# An antibody Fv against a putative pterin-4-alpha-carbinolamine dehydratase

The site on this putative bacterial pterin-4-alpha-carbinolamine dehydratase posed a problem of mixed chemistry. Acidic and basic side chains lay close together on its strands, next to glycines and nonpolar residues, so a charge that suited one residue could repel its neighbour. Every binding verdict here came from assessing a predicted structure; neither structures nor outcomes were measured.

Target sequence: MELSEKKCISCEGAGSALADEEVEAMLMQIPGWEVSGIRIERTFRLSNFVEAMKLANQIAEIAEQENHHPDLHISWGKVRVELSTHSVGGLSENDFIVAAKINKIWDREEHEQAI

Starting Fv: VH: DVQLQESGPSLVKPSQTLSLTCSVTGDPDIESPRSWIRKFPGNRLEYMGFVFFNGKAYYNPSLKSRISITRDTSKNQYYLDLNSVTTEDTATYYCANENLDYWGQGTLVTVSA VL: DIVLTQSPATLSVTPGNSVSLSCRASQSISDKLHWYQQKSHESPRLLIKYADELESGIPSRFSGSGSGTDFTLSINSVETEDFGMYFCQQDKEKLPTFGGGTKLEIK

Here is the predicted structure of the unmutated complex.
């Protein structure tokens, strides 16, 4: 099952952060994302501020559906997305699930615009 | 507005434990990690460590056996304990949020006999 | 550990002139470099995040550039309130580190 098809689960109180080997394997499934500190992140470049806000709203819908929320840094033509799981003290599979769903939206829009 | 305030003694004797409290107000992200940083005489900054909401902490290896960072989420407070201090631990101690964009005022702690 | 080397250690400048401060990382940190100002008896103040993003409320005479290992903070037309210490900081790894600082002083 691909990450973008999975559903986030609660990590409250019981989970542990992914080991480095697990993070490396999952990172290969979400191209464009990188590990930075205790987070994974990706910066998306867009043509203007309105397009940046459009992507940010699409990400917000994913985050609410999964009950797992990234930090968003929005500026003209740019959205930087950061994911981590504070309750486990690092990264969890949920971070990668949300990242994969964001990639799916991004890849779909790029394909549609190319037509 | 996010506000952080350090409190604790300004003078500690060698071999004792330095204990500081950081009180946080105005931060809606109560789950974010919280940090301790110190500045030595001579303007050198050292990141000491941080603590997650669940109490898991990460420490600078140079301090590893002497440092403890804990939190009481019901009081929105975070604590630094530094054991077995020497005069080399004389510094201004700061608490800060995860991204180091909000810092407390700092508290000078002098270690002296 | 990622070591940040700042140069010069001290920079003397006449107000109105422009300056550049250097920070070099011991290995690539992509754009995960941040710049702080600290004046006497004050807490550090974030100026630039992610190498080139000006923090809200910071005068536009400050700017940052670079990626990877070589980073620069520029101050166009230095003002008297700009004198003090400048630090770079990286958070590419789990534990941040700071550079040794550059003191900006009046010539």
């Amino acid at each position: 099952m691909e990450l973008s098809e999975k559903k986030c689960i609660s990590c409250e109180g019981a989970g542990s952060a992914l080991a480095d080997e697990e993070v490396e394997a999952m990172l290969m499934q979400i191209p464009g994302w990188e590990v930075s500190g205790i987070r994974i992140e990706r910066t998306f470049r867009l043509s203007n501020f309105v397009e940046a806000m459009k992507l940010a709203n699409q990400i917000a819908e994913i985050a609410e559906q999964e009950n797992h929320h990234p930090d968003l840094h929005i500026s003209w033509g740019k959205v930087r997305v950061e994911l981590s799981t504070h309750s486990v003290g690092g990264l969890s599979e949920n971070d990668f699930i949300v990242a994969a769903k964001i990639n799916k939206i991004w890849d779909r829009e790029e394909h549609e615009q190319a037509i | 507005d996010v506000q952080l305030q350090e409190s604790g003694p300004s003078l500690v004797k060698p071999s004792q434990t330095l204990s500081l409290t950081c009180s946080v107000t105005g931060d809606p992200d109560i789950e974010s990690p919280r940090s301790w940083i110190r500045k030595f005489p001579g303007n050198r900054l050292e990141y000491m460590g941080f603590v997650f909401f669940n109490g898991k902490a990460y420490y600078n290896p140079s301090l590893k056996s002497r440092i403890s960072i804990t939190r009481d989420t019901s009081k929105n407070q975070y604590y630094l304990d530094l054991n077995s201090v020497t005069t080399e631990d004389t510094a201004t101690y700061y608490c800060a949020n995860e991204n180091l964009d909000y810092w407390g005022q700092g508290t000078l702690v002098t270690v002296s006999a | 550990d990622i070591v940040l080397t700042q140069s010069p250690a001290t920079l003397s400048v006449t107000p109105g002139n422009s300056v550049s401060l250097s920070c070099r990382a011991s290995q690539s940190i992509s754009d995960k470099l941040h710049w702080y100002q600290q004046k006497s008896h004050e807490s550090p103040r974030l100026l630039i995040k992610y190498a080139d993003e000006l923090e809200s409320g910071i005068p536009s005479r400050f700017s940052g550039s670079g990626s990877g290992t070589d980073f620069t903070l520029s101050i166009n037309s230095v003002e008297t309130e700009d004198f003090g210490m400048y630090f770079c900081q990286q958070d590419k790894e789990k534990l941040p580190t700071f550079g040794g600082g550059t003191k900006l002083e009046i010539k």

Binder residues are marked VH or VL and numbered sequentially along each chain; unmarked residues are the target's. Each candidate was made from the incumbent, the best design up to then, and compared with it.

## CDR-L3 and the Gly37 loop

What VL Glu93Leu + VL Lys94Leu did to predicted binding was weaken it sharply. Both original residues only grazed Gly37, and the lysine also Ile38. The candidate could not be placed reliably, and such faint contacts did not explain the loss.

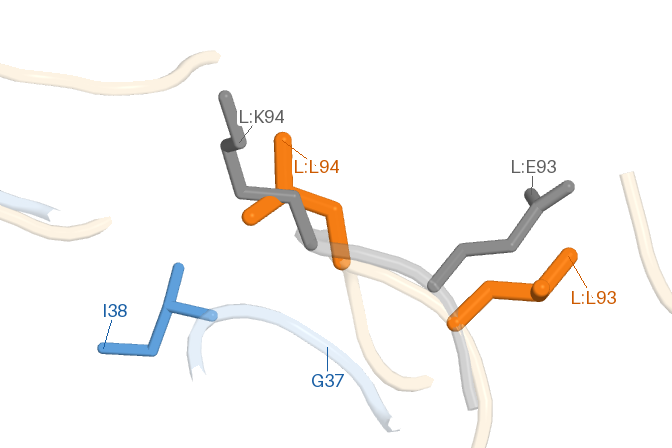
VL Glu93Leu + VL Lys94Leu by Gly37 and Ile38, with old side chains gray, new ones orange and target residues blue. In every panel, a dashed line is a polar contact in that particular model; the text follows the consensus of the predictions, so the two can differ.

The computed binding call for VH Phe53Leu + VL Glu93Gly was a gain, and it became the incumbent. VH 53 made no lasting contact either way, and VL 93 still just brushed Gly37. The benefit may have been indirect: VH Phe52 now reached His86, while VH Lys56 and VH Tyr58 engaged Gly89.

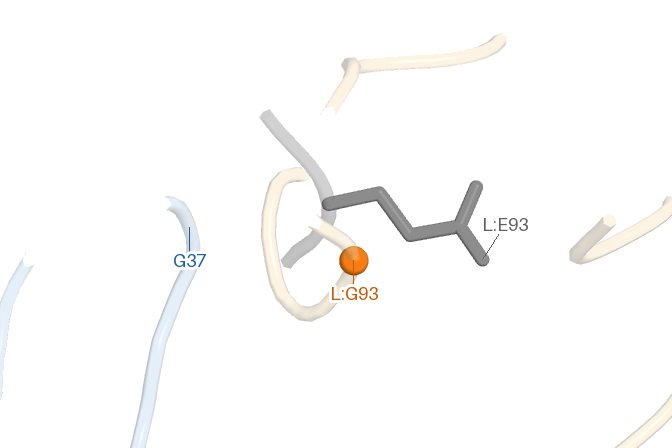
VL Glu93Gly beside Gly37.

## CDR-H2 and the charged strands

VH Phe52Val + VH Asn99Arg was judged far better in predicted binding, and both mutations were kept. The valine held on to Ile38 and Gly89 but gave up His86. Where the asparagine had been idle, the arginine formed a salt bridge with Glu82 and lay against Arg39, despite their like charges. That bridge plausibly helped, though neither mutation was tried alone. In this model, VL Gly93 hydrogen-bonded backbone to backbone with Val35 and Gly37.

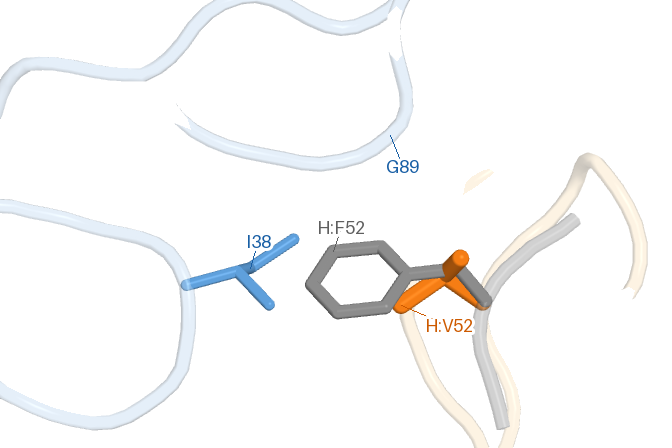
VH Phe52Val by Ile38 and Gly89, with the old binder laid onto the new pose.

With VH Asn54Phe + VL Tyr50His, the modelled hold on the target loosened. The phenylalanine traded a hydrogen bond to the Val88 backbone for packing on Glu12, Gly13 and Ser87. The histidine hydrogen-bonded to Arg80 but lost the tyrosine's bond to Glu41. The binder shifted, drawing VH Pro33 and VH Val52 off Ile38.

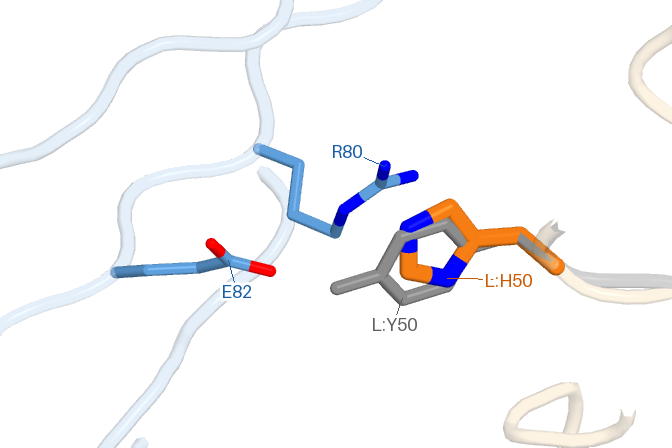
VL Tyr50His by Arg80 and Glu82, with the old binder laid onto the new pose.

Versus the incumbent, VL Tyr50Val + VL Gly93Arg was predicted to be the weaker binder. Valine still leaned on Arg80 but had no hydroxyl to offer Glu41. The arginine lost the glycine's backbone bonds, and in the altered pose VH Pro33, VH Phe50 and VH Val52 all left Ile38.

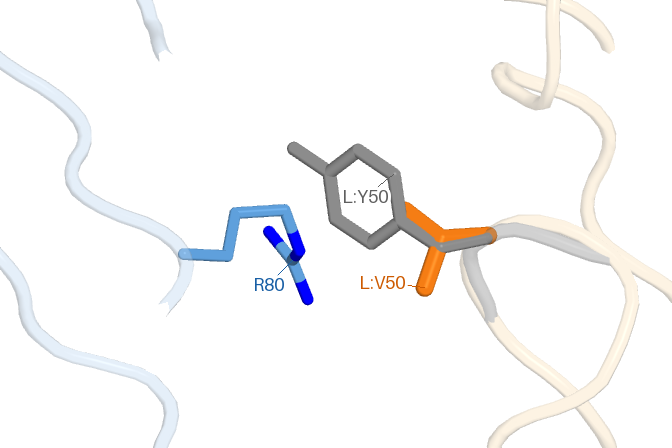
VL Tyr50Val by Arg80, with the old binder laid onto the new pose.

Carrying VH Asn54Asp + VH Glu98Asp + VL Glu53Tyr, the binder was impaired in computed binding. The shorter acid at VH 98 still paired with Arg39, but VH Asp54 lost the Val88 bond and the pose moved. The neutral tyrosine forfeited salt bridges to Lys78 and Arg80, suggesting that this basic patch preferred an acid.

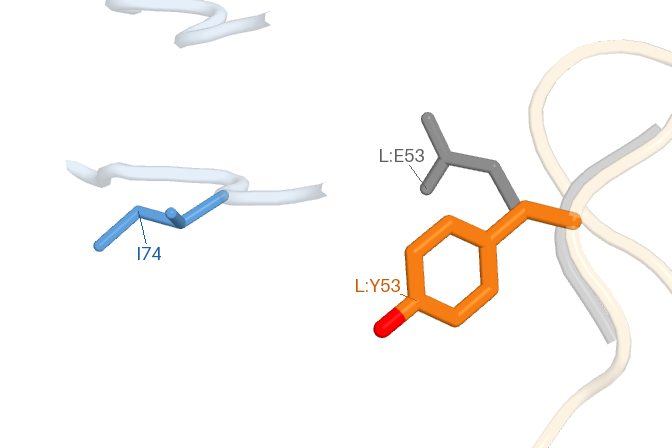
VL Glu53Tyr with Ile74, the old binder laid onto the new pose.

VH Asn54Ser + VL Gly93Arg weakened predicted binding. The shorter serine merely skimmed Ser87 instead of bonding to Val88. Arginine at VL 93 again came with lost backbone bonds to Val35 and Gly37, and with the same retreat from Ile38.

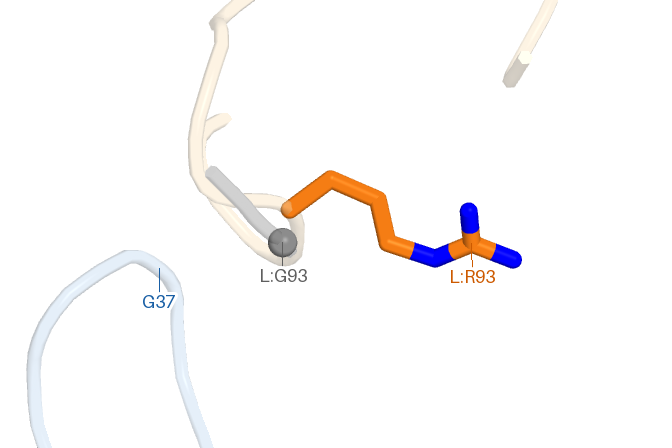
VL Gly93Arg by Gly37, with the old binder laid onto the new pose.

## CDR-H3 and the light-chain contacts

For VH Phe50Tyr + VH Arg99Thr + VL Gly93Pro, the computed call was a large loss. No dependable pose emerged, so any reason was inferred. Threonine could not replace the salt bridge to Glu82, proline lacked a backbone NH to donate, and tyrosine added a polar group to a ring that had rested on Ile38.

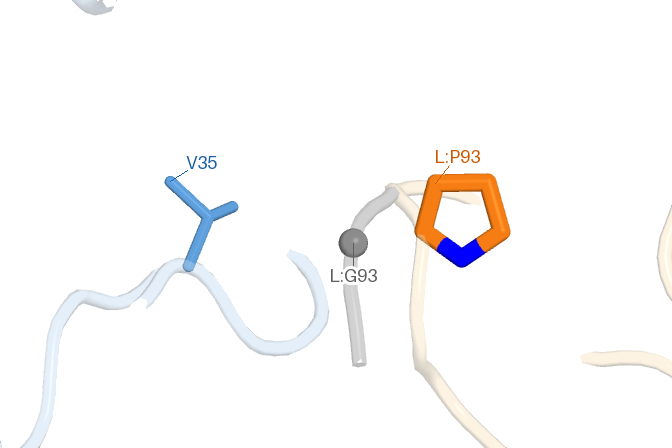
VL Gly93Pro near Val35.

When VH Glu98Lys + VH Arg99Lys was set against the incumbent, its predicted binding was judged far worse. Charge reversal at VH 98 removed the salt bridge to Arg39. VH Lys99 still paired with Glu82 but no longer lay against Arg39, and packing on Ile38 thinned. A positive charge at VH 99 was apparently not enough in this combination.

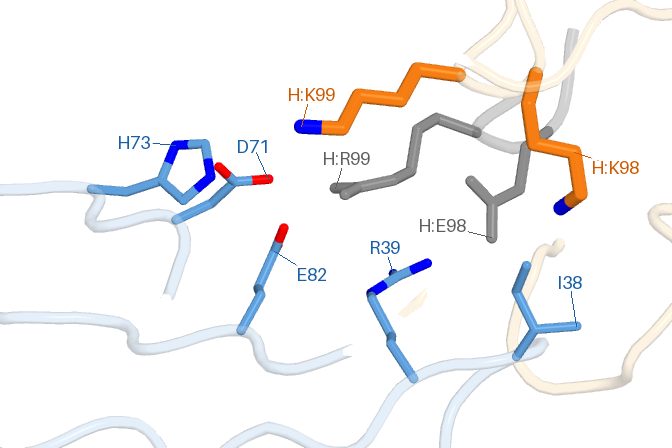
VH Glu98Lys + VH Arg99Lys among Ile38, Arg39, Asp71, His73 and Glu82.

The modelled hold loosened with VL Asp31Asn + VL Tyr50Gly + VL Gly93Val. VL 31 was marginal before and after. Glycine at VL 50 left Glu41 and Arg80 without the tyrosine's ring, while valine at VL 93 lost the backbone bonds. As the binder moved, VL Asp91 also parted from Arg39.

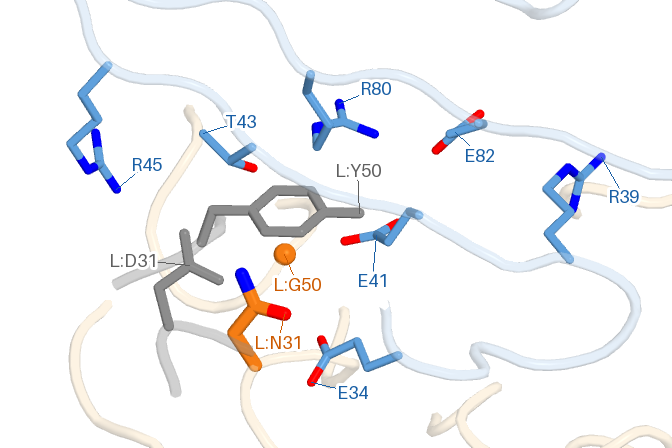
VL Tyr50Gly + VL Asp31Asn with Glu34, Arg39, Glu41, Thr43, Arg45, Arg80 and Glu82.

VH Phe50Gln + VH Asn54Ser + VL Asp91Gly was expected to bind more weakly than the incumbent. The polar glutamine hardly reached Ile38, and the serine lost the Val88 bond. VL Gly91 kept a backbone bond to Ser36 but lacked the carboxylate that had engaged Ser36 and Arg39. Any of these losses could have contributed.

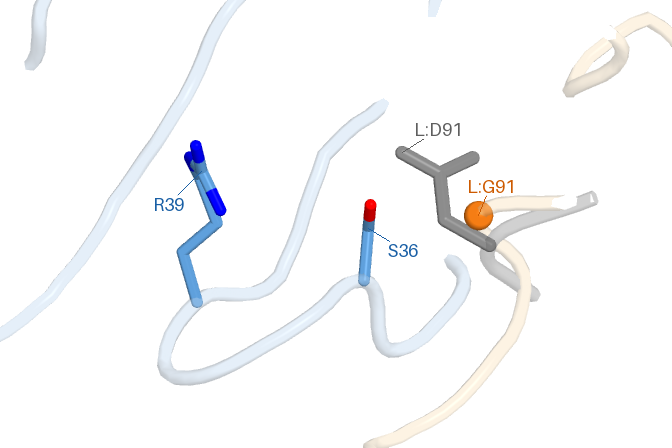
VL Asp91Gly by Ser36 and Arg39.

Carrying VH Arg99Asn + VL Gly93Glu, the binder was severely impaired in predicted binding. Restoring these starting residues removed the Glu82 salt bridge and the backbone bonds to Val35 and Gly37, and the pose slid. Together, the arginine and glycine seemed to account for much of the earlier progress.

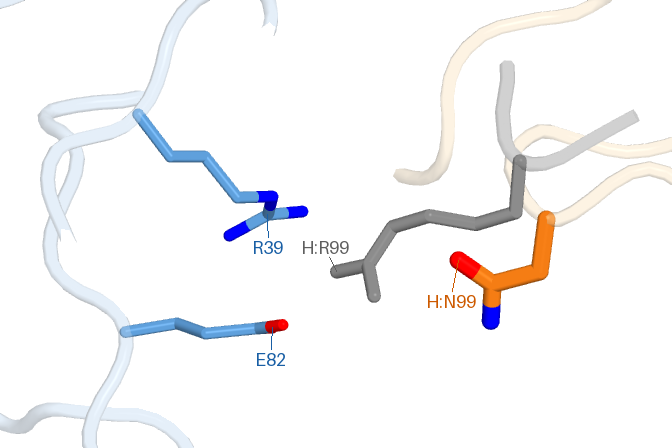
VH Arg99Asn by Arg39 and Glu82.

## The Ile38 patch and its polar surroundings

What VH Val52Leu + VH Arg99Ile did to computed binding was weaken it greatly, leaving no trustworthy pose. The valine had sat on Ile38 and Gly89, where the larger phenylalanine once fitted, so leucine's bulk was an unconvincing explanation. Isoleucine's inability to pair with Glu82 seemed likelier.

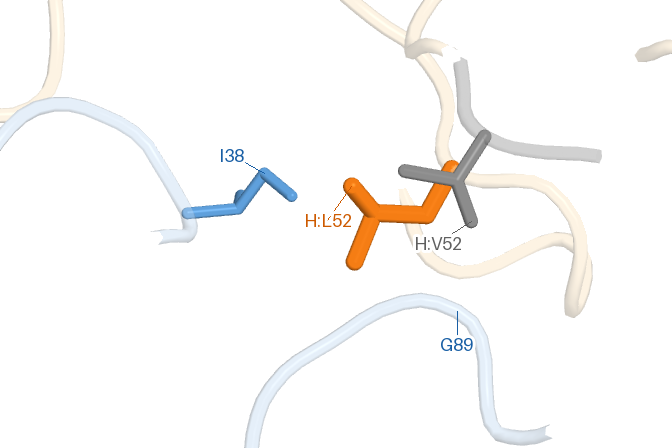
VH Val52Leu by Ile38 and Gly89.

The predicted call for VL Lys32Asn + VL Gly93Tyr was a loss. The lysine had bridged the acids Glu34 and Glu41, whereas the short, neutral asparagine hydrogen-bonded to Ser36 instead. The tyrosine lost the glycine's backbone bonds, and the displaced binder gave up some packing on Ile38.

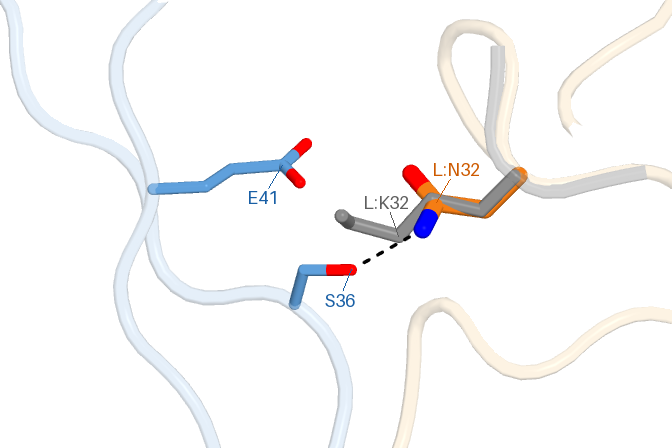
VL Lys32Asn by Ser36 and Glu41, with the old binder laid onto the new pose.

VH Pro28Ser + VH Phe50Trp + VH Lys56Ser was judged better in modelled binding and became the incumbent. Neither serine made steady contact, nor had the residues they replaced. The broader tryptophan ring covered Gly37 as well as Ile38, a plausible source of the gain, though it was not isolated. VH Glu31 also engaged His86, while VH Val52 left Ile38.

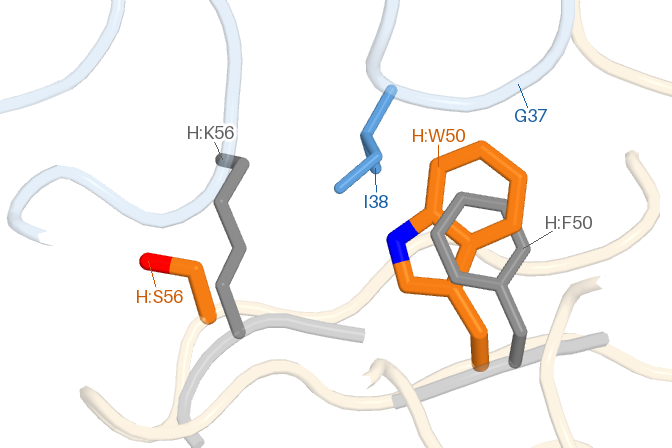
VH Phe50Trp + VH Lys56Ser, shown with Gly37 and Ile38.

With VH Asn54Tyr + VL Tyr50Asp, the predicted hold loosened drastically. VH Asn54 by then only grazed Val88, and its replacement rested on Ser87. The aspartate gained a salt bridge to Arg80 but lost the Glu41 bond and sat near Glu82, probably repelling it. The binder shifted, and VH Glu31 left His86.

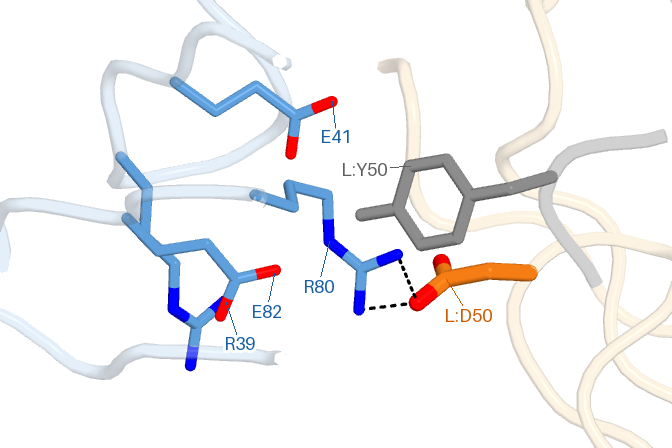
VL Tyr50Asp among Arg39, Glu41, Arg80 and Glu82, with the old binder laid onto the new pose.

Versus the incumbent, VL Gly93Trp + VL Lys94Trp was predicted to be much the weaker binder, with no credible pose. The glycine had bonded to Val35 and Gly37, and the lysine had paired with Asp20. The bulky rings probably crowded that close approach, and neither could supply the charge.

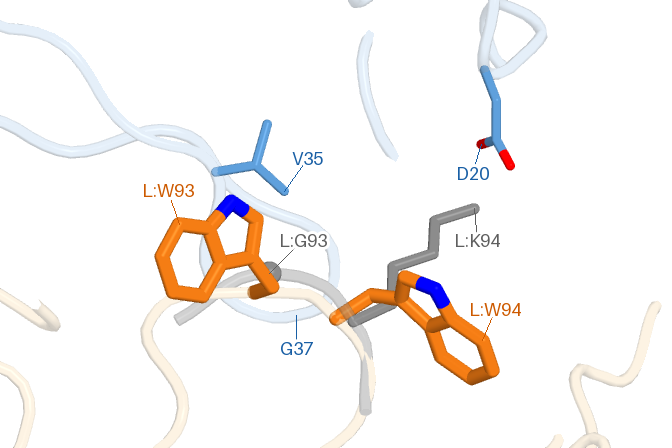
VL Gly93Trp + VL Lys94Trp by Asp20, Val35 and Gly37, with the variant laid onto the earlier design's pose.

## The whole interface

The best design carried VH Pro28Ser + VH Phe50Trp + VH Phe52Val + VH Phe53Leu + VH Lys56Ser + VH Asn99Arg + VL Glu93Gly. Its interface was modelled with confidence, and its predicted binding was far better than at the start.

Final Fv: VH: DVQLQESGPSLVKPSQTLSLTCSVTGDSDIESPRSWIRKFPGNRLEYMGWVVLNGSAYYNPSLKSRISITRDTSKNQYYLDLNSVTTEDTATYYCANERLDYWGQGTLVTVSA VL: DIVLTQSPATLSVTPGNSVSLSCRASQSISDKLHWYQQKSHESPRLLIKYADELESGIPSRFSGSGSGTDFTLSINSVETEDFGMYFCQQDKGKLPTFGGGTKLEIK

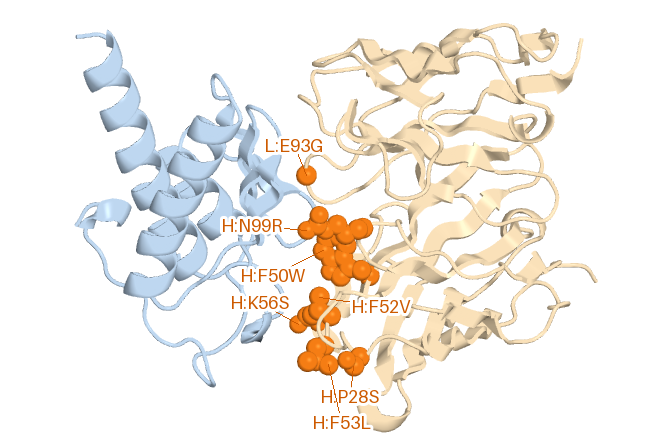
The final complex, with the target pale blue, the binder pale orange and side chains that differ from the start as orange spheres.

Because mutations always came in groups, preferences at single positions remained inferences. The predictions favored nonpolar cover for the target's loops: tryptophan at VH 50 over Gly37 and Ile38, VH Pro33 on Ile38, and valine at VH 52 on Gly89. They also favored glycine at VL 93, apparently because it let the backbone reach Val35 and Gly37.

Around that core, they favored closely matched charges. VH Arg99 paired with Glu82, VL Lys32 with Glu34 and Glu41, and VL Lys94 with Asp20. Acids at VH 98 and VL 91 met Arg39, and VL Glu53 met Lys78 and Arg80. The mixed Glu41 and Arg80 surface suited the neutral ring and hydroxyl of VL Tyr50.

The predictions argued against any side chain tried at VL 93, against replacing VH Arg99, VL Tyr50 or VH Asn54, against removing or reversing paired charges, and against changes that drew the heavy chain away from Ile38.